# Designing a minibinder for an actinomycete Nudix hydrolase domain protein

A tryptophan, set in a loop just after a histidine, a glycine and a proline, is the most distinctive residue of this site. The target is a Nudix hydrolase domain-containing protein from Actinomycetes, and the sequence used may be just one domain of it. The binder has 69 residues. All structures and binding effects here are model predictions, and experiments might show otherwise.

Target sequence: MAGVAEPGRWAYLAEGNAKQARKRVAADVLIRDEAGQVLLVDPTYKEHWDLPGGMAEANEPPRAAATRELREELGLTIAVGRVLVIDWDGPHGPWDDQLIFVFDGGTLTATQVQALRLTDDELSGFAFVPHAEAANRLRPDMADRLARALAAQRDGTTDHAERRHQPRK

Starting binder: MLTFEEAKERKTELAEELSKEHGQPFKRILDFDKEEKVFELKLFDANSKLVIVIIFDADGNLLDREEYQ

Predicted structure:
Amino acid sequence: MAGVAEPGRWAYLAEGNAKQARKRVAADVLIRDEAGQVLLVDPTYKEHWDLPGGMAEANEPPRAAATRELREELGLTIAVGRVLVIDWDGPHGPWDDQLIFVFDGGTLTATQVQALRLTDDELSGFAFVPHAEAANRLRPDMADRLARALAAQRDGTTDHAERRHQPRK
Amino acid sequence: MLTFEEAKERKTELAEELSKEHGQPFKRILDFDKEEKVFELKLFDANSKLVIVIIFDADGNLLDREEYQ
Repeated sequence: MAGVAEPGRWAYLAEGNAKQARKRVAADVLIRDEAGQVLLVDPTYKEHWDLPGGMAEANEPPRAAATRELREELGLTIAVGRVLVIDWDGPHGPWDDQLIFVFDGGTLTATQVQALRLTDDELSGFAFVPHAEAANRLRPDMADRLARALAAQRDGTTDHAERRHQPRK
Repeated sequence: MLTFEEAKERKTELAEELSKEHGQPFKRILDFDKEEKVFELKLFDANSKLVIVIIFDADGNLLDREEYQ
């Protein structure tokens, strides 16, 4: 195997690897306050709220992406826990498919809640809201995912769904 | 370039028209993609299923529309 370390062969393998299909990965977090309300963020230029989180970067584990996004969006440093939901969302419109993770962010203490800061200029606010209100503020698909994340948190499970968008004709 | 408020008005008109055509109300979500500079309007049915995606450019011109089963 001495030839495997040669510069030309390494570059050839890397080029082949770079051509493999990739999935976009989103990493969101379910965070609650001590009253059990759900933390949402309000992005600018959107009519809907979101769970805190965002897209994983190249070679970034999904949990690390979630951790980074909480710090960048809210100035929040917490240990992001287990996976509650892993969804595949099929291609639709101009968008390719993606994997969507929702992690258990646990419950913030009152002190942690008071320390939250809006540290991302693409967000206009954040709020803790009851689940029923969160469902009304979220996109319908994310509201469904939140409900499944809450059930998974309660039951000690991890949920998985695939959403296909079959075009007409 | 449309402002977000102008796009909301366009969204309302389109969503009401499509609701009549499909015989059902839609929950409607409008987003703007800053990097691609397009507006995206998504229409969901009562079961949270995505039914229609409409893309229009920053000037409000329709780029594409796709419906789902």

Each mutant is built on the working design, the best so far, and compared with it. All changes are in the binder. The starting binder is the first working design, and the model cannot place it reliably on the target.

## 1. Lys8Tyr and Gln69Tyr

The complex with the Lys8Tyr, Gln69Tyr mutant is predicted to bind less tightly than the working design. The changes put aromatic rings in the binder's first helix and at its C-terminus. Neither version docks convincingly, so there are no contacts to explain the decline. Both changes are dropped.

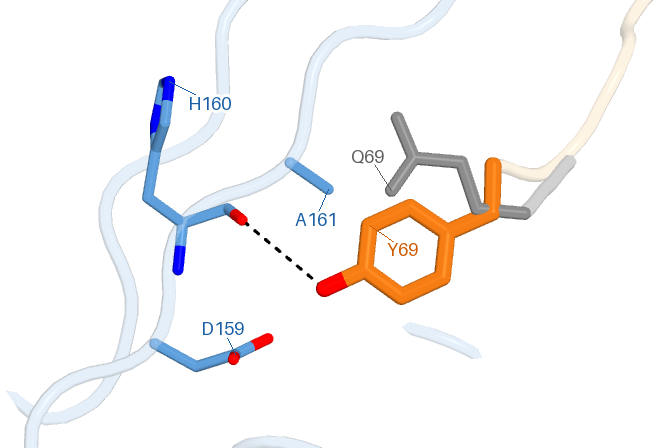
Gln69Tyr near target Asp159, His160 and Ala161, with the old binder laid onto the new pose; in close-ups the old side chain is gray, the new one orange and the target blue. Dashes in these pictures mark polar contacts in a single prediction; the description keeps to bonds found in a majority of the models.

## 2. Ile29Phe and Phe44Tyr

The Ile29Phe, Phe44Tyr mutant is classed as enhancing predicted affinity. A defined complex now emerges. Phe29, in the binder's first strand, rests against target His48, Arg139 and Pro140. Tyr44, in the second strand, also lies on Pro140 and hydrogen-bonds to target Asp141.

Flat rings suit histidine, arginine and proline surfaces, and the tyrosine hydroxyl offers a bond that phenylalanine cannot make. Either change, or both, could be responsible. The pair enters the working design.

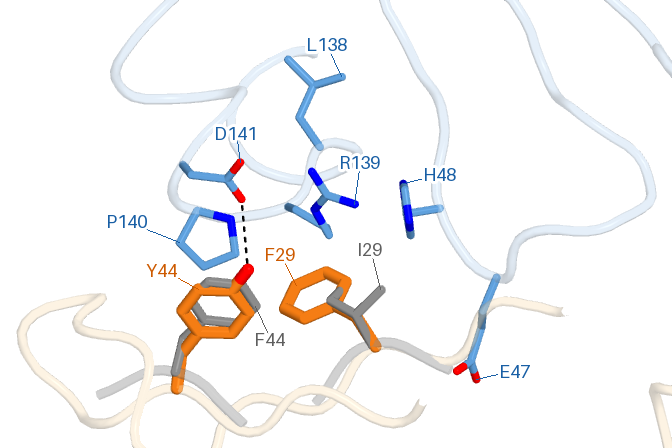
Ile29Phe and Phe44Tyr with target His48, Arg139, Pro140 and Asp141.

## 3. Glu67Gln and Gln69Leu

Applied to the working design, Glu67Gln with Gln69Leu disfavors binding in the model. Beforehand, binder Glu67 in the fourth strand has a backbone hydrogen bond and a salt bridge to target Arg168. The terminal Gln69 pairs its backbone with target Gln166 and touches Arg168.

The mutant has no dependable placement. Removing the charge and putting a hydrophobic group beside polar residues are both possible causes, and neither change is kept.

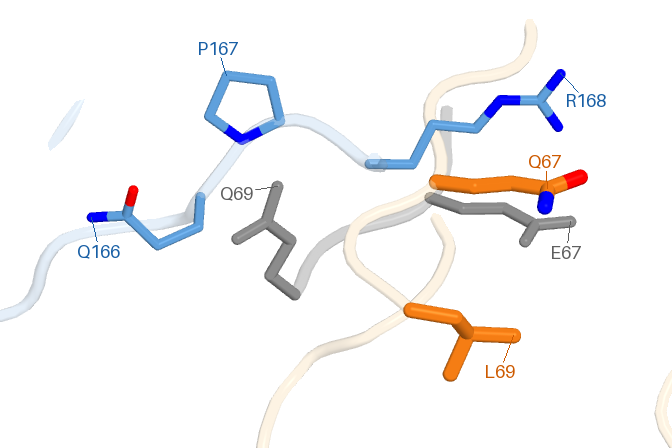
Glu67Gln and Gln69Leu with target Gln166, Pro167 and Arg168.

## 4. Phe4Tyr and Phe29His

Given Phe4Tyr and Phe29His, the model expects greatly diminished binding. In the working design, Phe4 of the first helix leans on target Tyr45, Lys46 and Glu47, while Phe29 covers target His48, Arg139 and Pro140.

Both replacements are still aromatic but more polar, and the docked arrangement becomes uncertain. One or both positions may need a nonpolar ring. The phenylalanines stay.

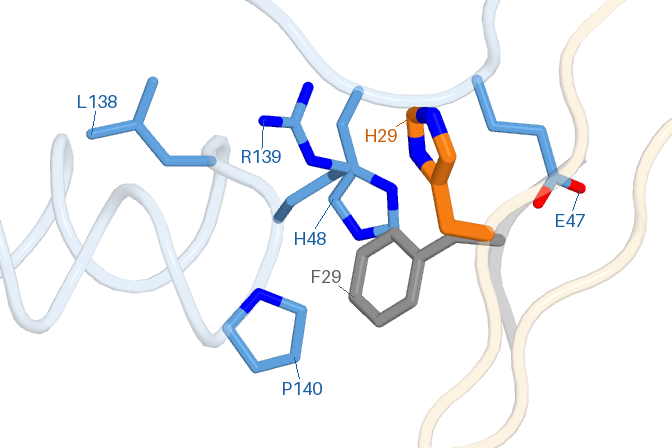
Phe29His with target His48, Arg139 and Pro140.

## 5. Asp31Glu and Phe32Gly

The Asp31Glu, Phe32Gly mutant is predicted to bind about as tightly as the working design. Both positions lie in the first strand. Like the aspartate, Glu31 touches target Lys46, hydrogen-bonds to His48 and forms a salt bridge with Arg139, and it now also packs against His48.

Position 32 meets target Tyr45 through a backbone hydrogen bond, which glycine preserves. With charge and strand pairing intact, a similar result is reasonable. The working design is unchanged.

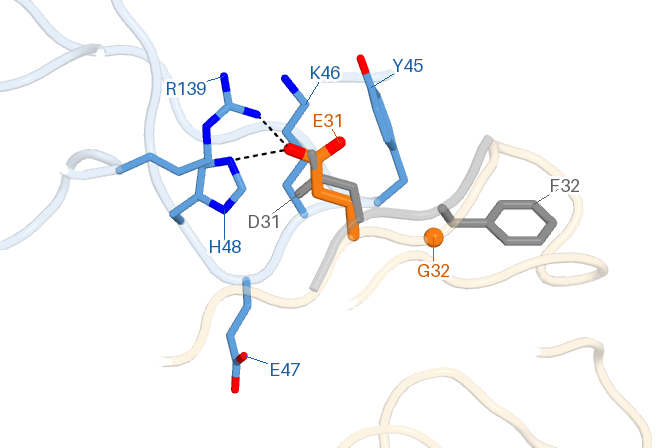
Asp31Glu and Phe32Gly with target Tyr45, Lys46, His48 and Arg139.

## 6. Phe29Leu and Asp33Gln

The Phe29Leu, Asp33Gln mutant is classed as strongly reducing predicted affinity. Leucine keeps position 29 hydrophobic but removes the flat face presented to target His48, Arg139 and Pro140. Asp33, further along the same strand, only grazes target Trp95.

The model no longer settles on a complex. Isoleucine, histidine and leucine at 29 have now all appeared in designs without a reliable pose, which suggests a preference for phenylalanine, although a second change always accompanies the comparison. The mutant is set aside.

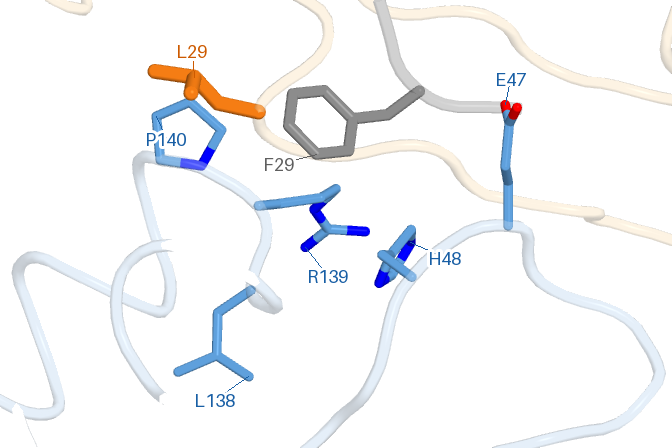
Phe29Leu with target His48, Arg139 and Pro140, the mutant laid onto the earlier design's pose.

## 7. Asp31Glu and Lys42Gln

Applied to the working design, Asp31Glu with Lys42Gln strongly favors predicted binding. Binder Lys42, in the second strand, hydrogen-bonds to target His92 but holds its positive charge close to target Arg139. Neutral Gln42 instead lies against Arg139 and hydrogen-bonds to it. Glu31 makes the same contacts as in mutant 5, and binder Glu36 and Val38 come to rest on target Trp95.

Trading repulsion for a hydrogen bond is the likeliest explanation, since Asp31Glu gave no net gain alongside Phe32Gly. Lys42Gln is not tested alone, however. Both changes are carried forward.

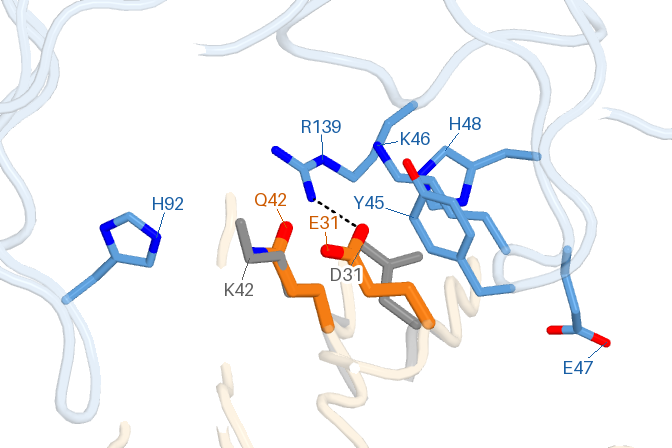
Asp31Glu and Lys42Gln with target Lys46, His48, His92 and Arg139.

## 8. Lys8Val and Gln42Phe

Given Lys8Val and Gln42Phe, the model expects much weaker binding. Val8 still touches target Glu47 from the helix, but lacks lysine's complementary charge. Phe42 still lies against target Arg139, but cannot accept a hydrogen bond from it. Binder Tyr44 switches from packing against that arginine to hydrogen-bonding with it.

Both changes put nonpolar groups beside target charges, which plausibly outweighs the new bond. Neither is retained.

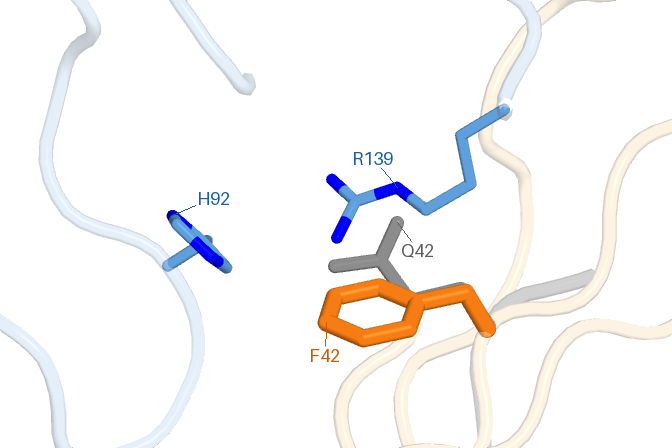
Gln42Phe with target His92 and Arg139.

## 9. Glu40Phe and Tyr68His

The complex with the Glu40Phe, Tyr68His mutant is predicted to bind far less tightly than the working design. In the second strand, Phe40 covers target Pro94 and Trp95 but gives up the glutamate's hydrogen bond to the tryptophan. In the fourth strand, His68 keeps the tyrosine's contacts with target His92, His165, Gln166 and Pro167 but loses its bond to the Gly93 backbone.

Binder Glu36 and Val38 also leave Trp95, and Gln42 loses its bond to target Arg139. Packing apparently does not make up for these losses, and the pair is dropped.

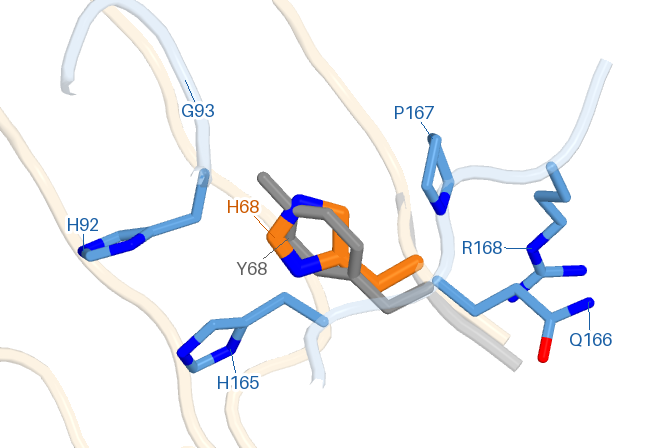
Tyr68His with target His92, Gly93, His165, Gln166 and Pro167.

## 10. Phe32Ala and Glu67Asp

The Phe32Ala, Glu67Asp mutant is classed as reducing predicted affinity. Ala32 keeps the backbone bond to target Tyr45 and adds contact with it, while Asp67 keeps the backbone bond and packing with target Arg168.

These local contacts do not explain the decline. Elsewhere, binder Ser48 gains a hydrogen bond to target Arg163 and binder Val53 meets target Gly93, but Glu36 and Val38 slip off target Trp95, which may matter more. The working design stands.

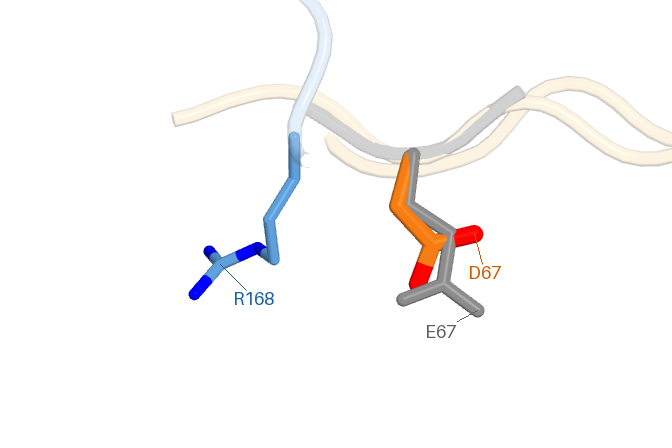
Glu67Asp with target Arg168.

## 11. Tyr44Ile and Tyr68Gln

Applied to the working design, Tyr44Ile with Tyr68Gln heavily disfavors binding in the model. Binder Tyr44 by now packs against target Arg139 and Pro140, without its earlier bond to Asp141. Tyr68 bridges target His92 and the His165 to Pro167 stretch.

With both rings gone, no credible pose remains. Neither a branched aliphatic group nor a flexible amide is likely to cover these surfaces as well, but their shares of the loss cannot be separated. Both tyrosines stay.

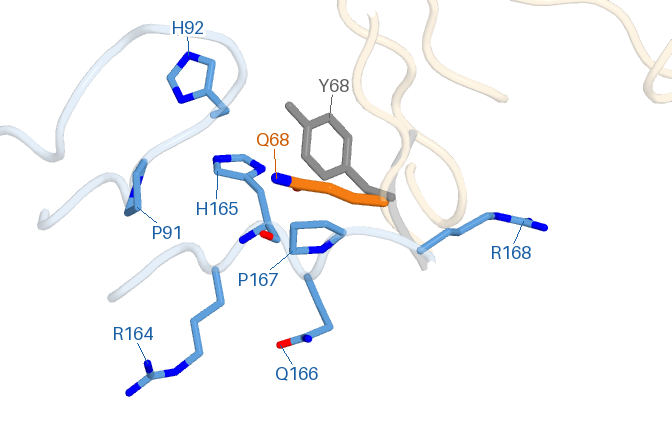
Tyr68Gln with target His92, His165, Gln166 and Pro167, the mutant laid onto the earlier design's pose.

## 12. Phe32Ala and Glu40Arg

Given Phe32Ala and Glu40Arg, the model expects diminished binding. Ala32 again pairs with and touches target Tyr45. Arg40 lies against target Trp95, but cannot accept a hydrogen bond from the indole as glutamate can. Binder Lys34 loses contact with target Glu122, and Glu36 and Val38 lose Trp95.

Both Phe32Ala mutants show that retreat from the tryptophan, but so does mutant 9, which also replaces Glu40. Either change could contribute, and neither is kept.

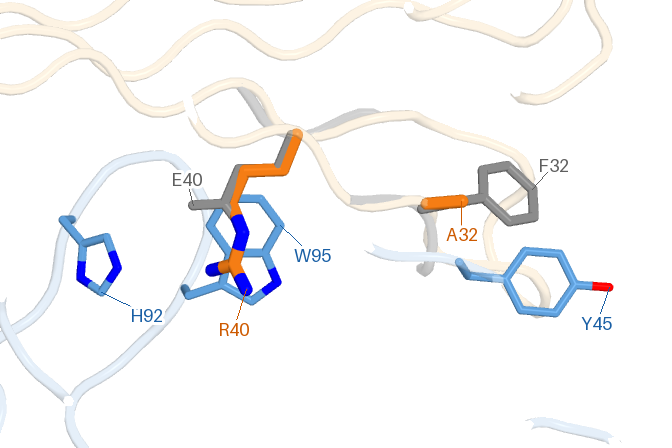
Glu40Arg and Phe32Ala with target Tyr45, His92 and Trp95.

## 13. Leu50Phe and Val53Gln

The Leu50Phe, Val53Gln mutant is predicted to bind more tightly than the working design. Phe50, in a binder loop, takes over the leucine's contacts with target His92 and His165, offering a ring to the two imidazoles. In the third strand, Val53 hardly reaches the target, whereas the longer Gln53 lies against His92 and hydrogen-bonds to the backbone of His92 and Gly93.

Binder Glu66 loses its own bond to Gly93 and its contact with target Pro167. The exchange seems worthwhile, though neither change is isolated. Both join the working design.

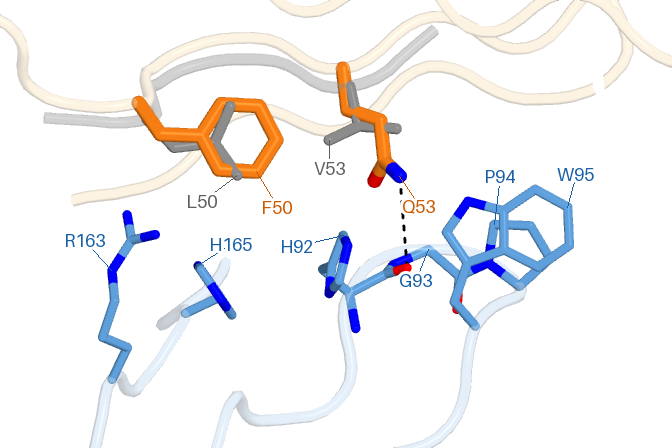
Val53Gln and Leu50Phe with target His92, Gly93 and His165.

## 14. Phe32Leu and Asp33Glu

The Phe32Leu, Asp33Glu mutant is classed as sharply reducing predicted affinity. In the working design, position 32 pairs with target Tyr45 through its backbone, and Asp33 just brushes target Trp95.

The mutant cannot be docked with confidence. Such modest side-chain contacts do not explain so large an effect, especially as glycine at 32 was tolerated in an earlier design. Both changes are discarded.

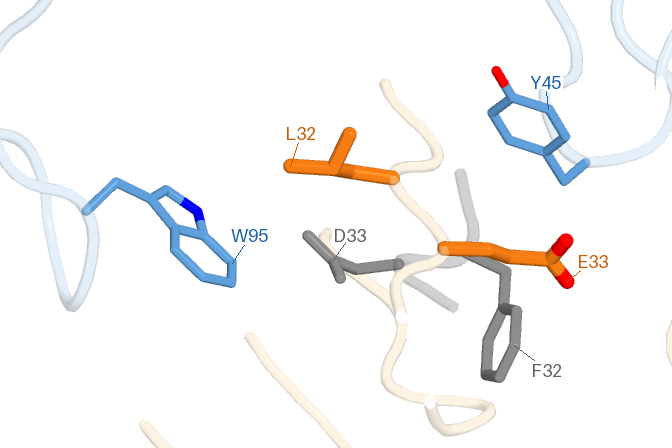
Phe32Leu and Asp33Glu with target Tyr45 and Trp95, the mutant laid onto the earlier design's pose.

## 15. Gln42Tyr and Tyr68Ser

Applied to the working design, Gln42Tyr with Tyr68Ser strongly disfavors predicted binding. The first change replaces the amide bonded to target Arg139 with a bulky ring. The second removes the ring that spans target His92 and His165 to Pro167 and bonds to the Gly93 backbone.

The complex is no longer well defined. The result agrees with earlier losses involving these positions, without showing which matters more. Neither change is adopted.

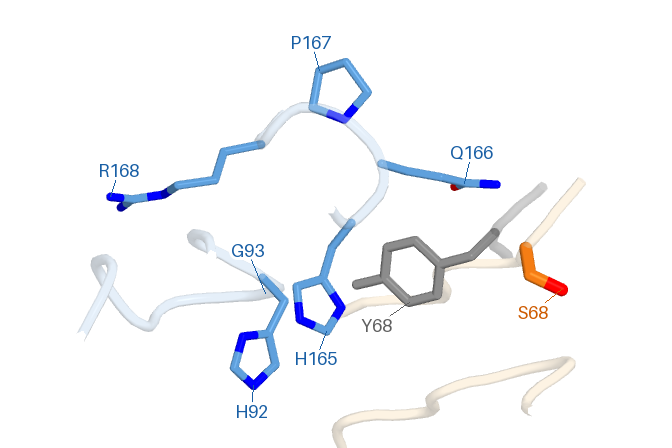
Tyr68Ser with target His92, Gly93, His165, Gln166 and Pro167.

## 16. Glu67Gln and Gln69Glu

Given Glu67Gln and Gln69Glu, the model expects essentially unaltered binding. Both residues keep their backbone bonds and packing, Gln67 with target Arg168 and Glu69 mainly with target Gln166. Binder Tyr68 loses a backbone hydrogen bond to Arg168, while Asp33 moves against target Trp95.

Glu67 has no salt bridge to lose in this working design, and the tail keeps its net charge, which may explain the tolerance. The contrast with mutant 3 casts suspicion on Leu69, though the backgrounds differ. The working design stays as it is.

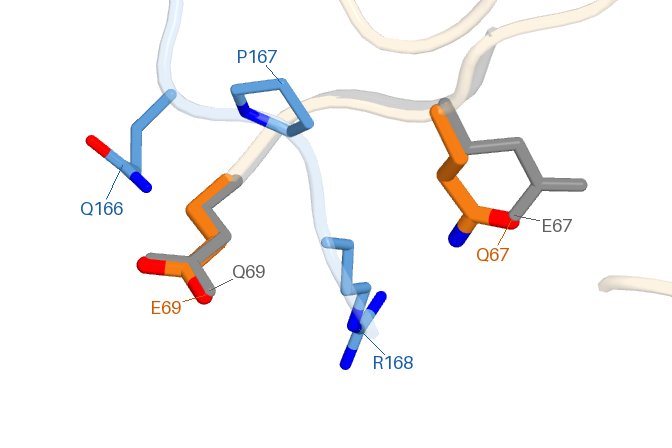
Gln69Glu and Glu67Gln with target Gln166, Pro167 and Arg168.

## 17. Glu31Met and Glu67Tyr

The complex with the Glu31Met, Glu67Tyr mutant is predicted to bind less tightly than the working design. Met31 touches target Lys46, His48 and Arg139 but forfeits the salt bridge to the arginine. Tyr67 preserves the backbone bond and packing with target Arg168, and binder Asp33 gains contact with target Trp95.

Losing an acid in a basic patch is the more evident cost, although the tyrosine may contribute. The mutant is not kept.

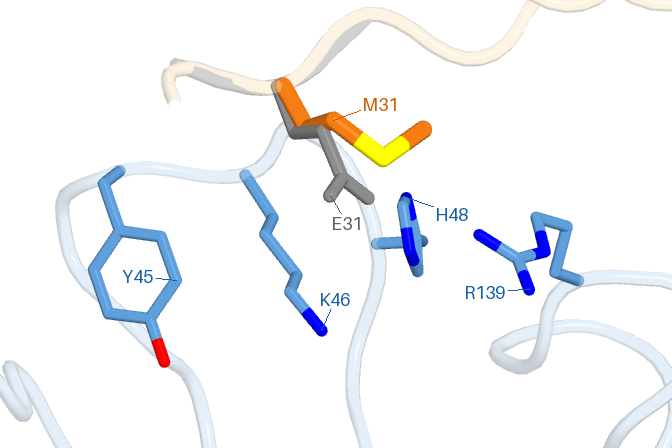
Glu31Met with target Tyr45, Lys46, His48 and Arg139.

## The final design

The best design overall is mutant 13, which carries Ile29Phe, Asp31Glu, Lys42Gln, Phe44Tyr, Leu50Phe and Val53Gln. It has a confidently modelled interface and is predicted to bind far better than the start.

Final binder: MLTFEEAKERKTELAEELSKEHGQPFKRFLEFDKEEKVFELQLYDANSKFVIQIIFDADGNLLDREEYQ

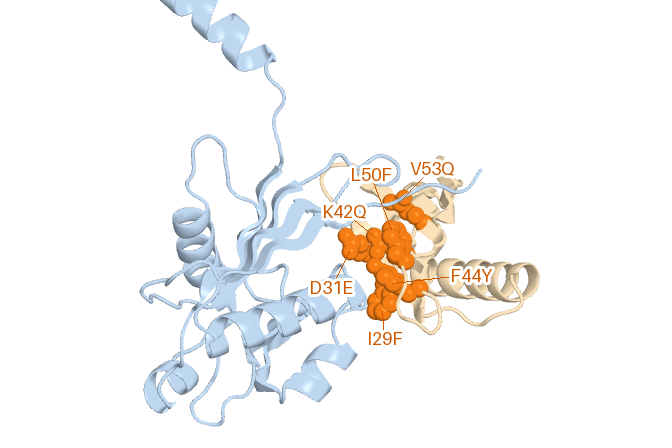
The whole final complex, with the target pale blue, the binder pale orange and side chains that differ from the start as orange spheres.

## What this target wants from a binder

The predictions favor a binder that pairs backbone to backbone with two target segments. Binder residues 30 and 32 meet target Glu47 and Tyr45, and residues 67 and 69 meet target Arg168 and Gln166. Side chains at 32, 67 and 69 can sometimes vary, but backbone pairing does not make every replacement safe. Binder Phe4, Lys8 and Lys11 back the first segment, with Lys11 forming a salt bridge to Glu47, while Lys34 forms another with target Glu122.

Around target Arg139 and Pro140, the model favors phenylalanine at binder position 29, tyrosine at 44, an acid at 31 and a neutral amide at 42. Around target His92, Gly93 and His165, it favors rings at 50 and 68, with Gln53 and Tyr68 bonding to the loop backbone. Target Trp95 is best served by a hydrogen-bond acceptor at 40, surrounded by Glu36, Val38 and Ile55.

The predictions argue against a positive charge or bulky ring at 42, against losing the rings at 29, 44 and 68, and against trading the polar bonds at 31 and 40 for packing alone. Because every mutant carries two changes, these preferences are inferences, firmest where several mutants agree.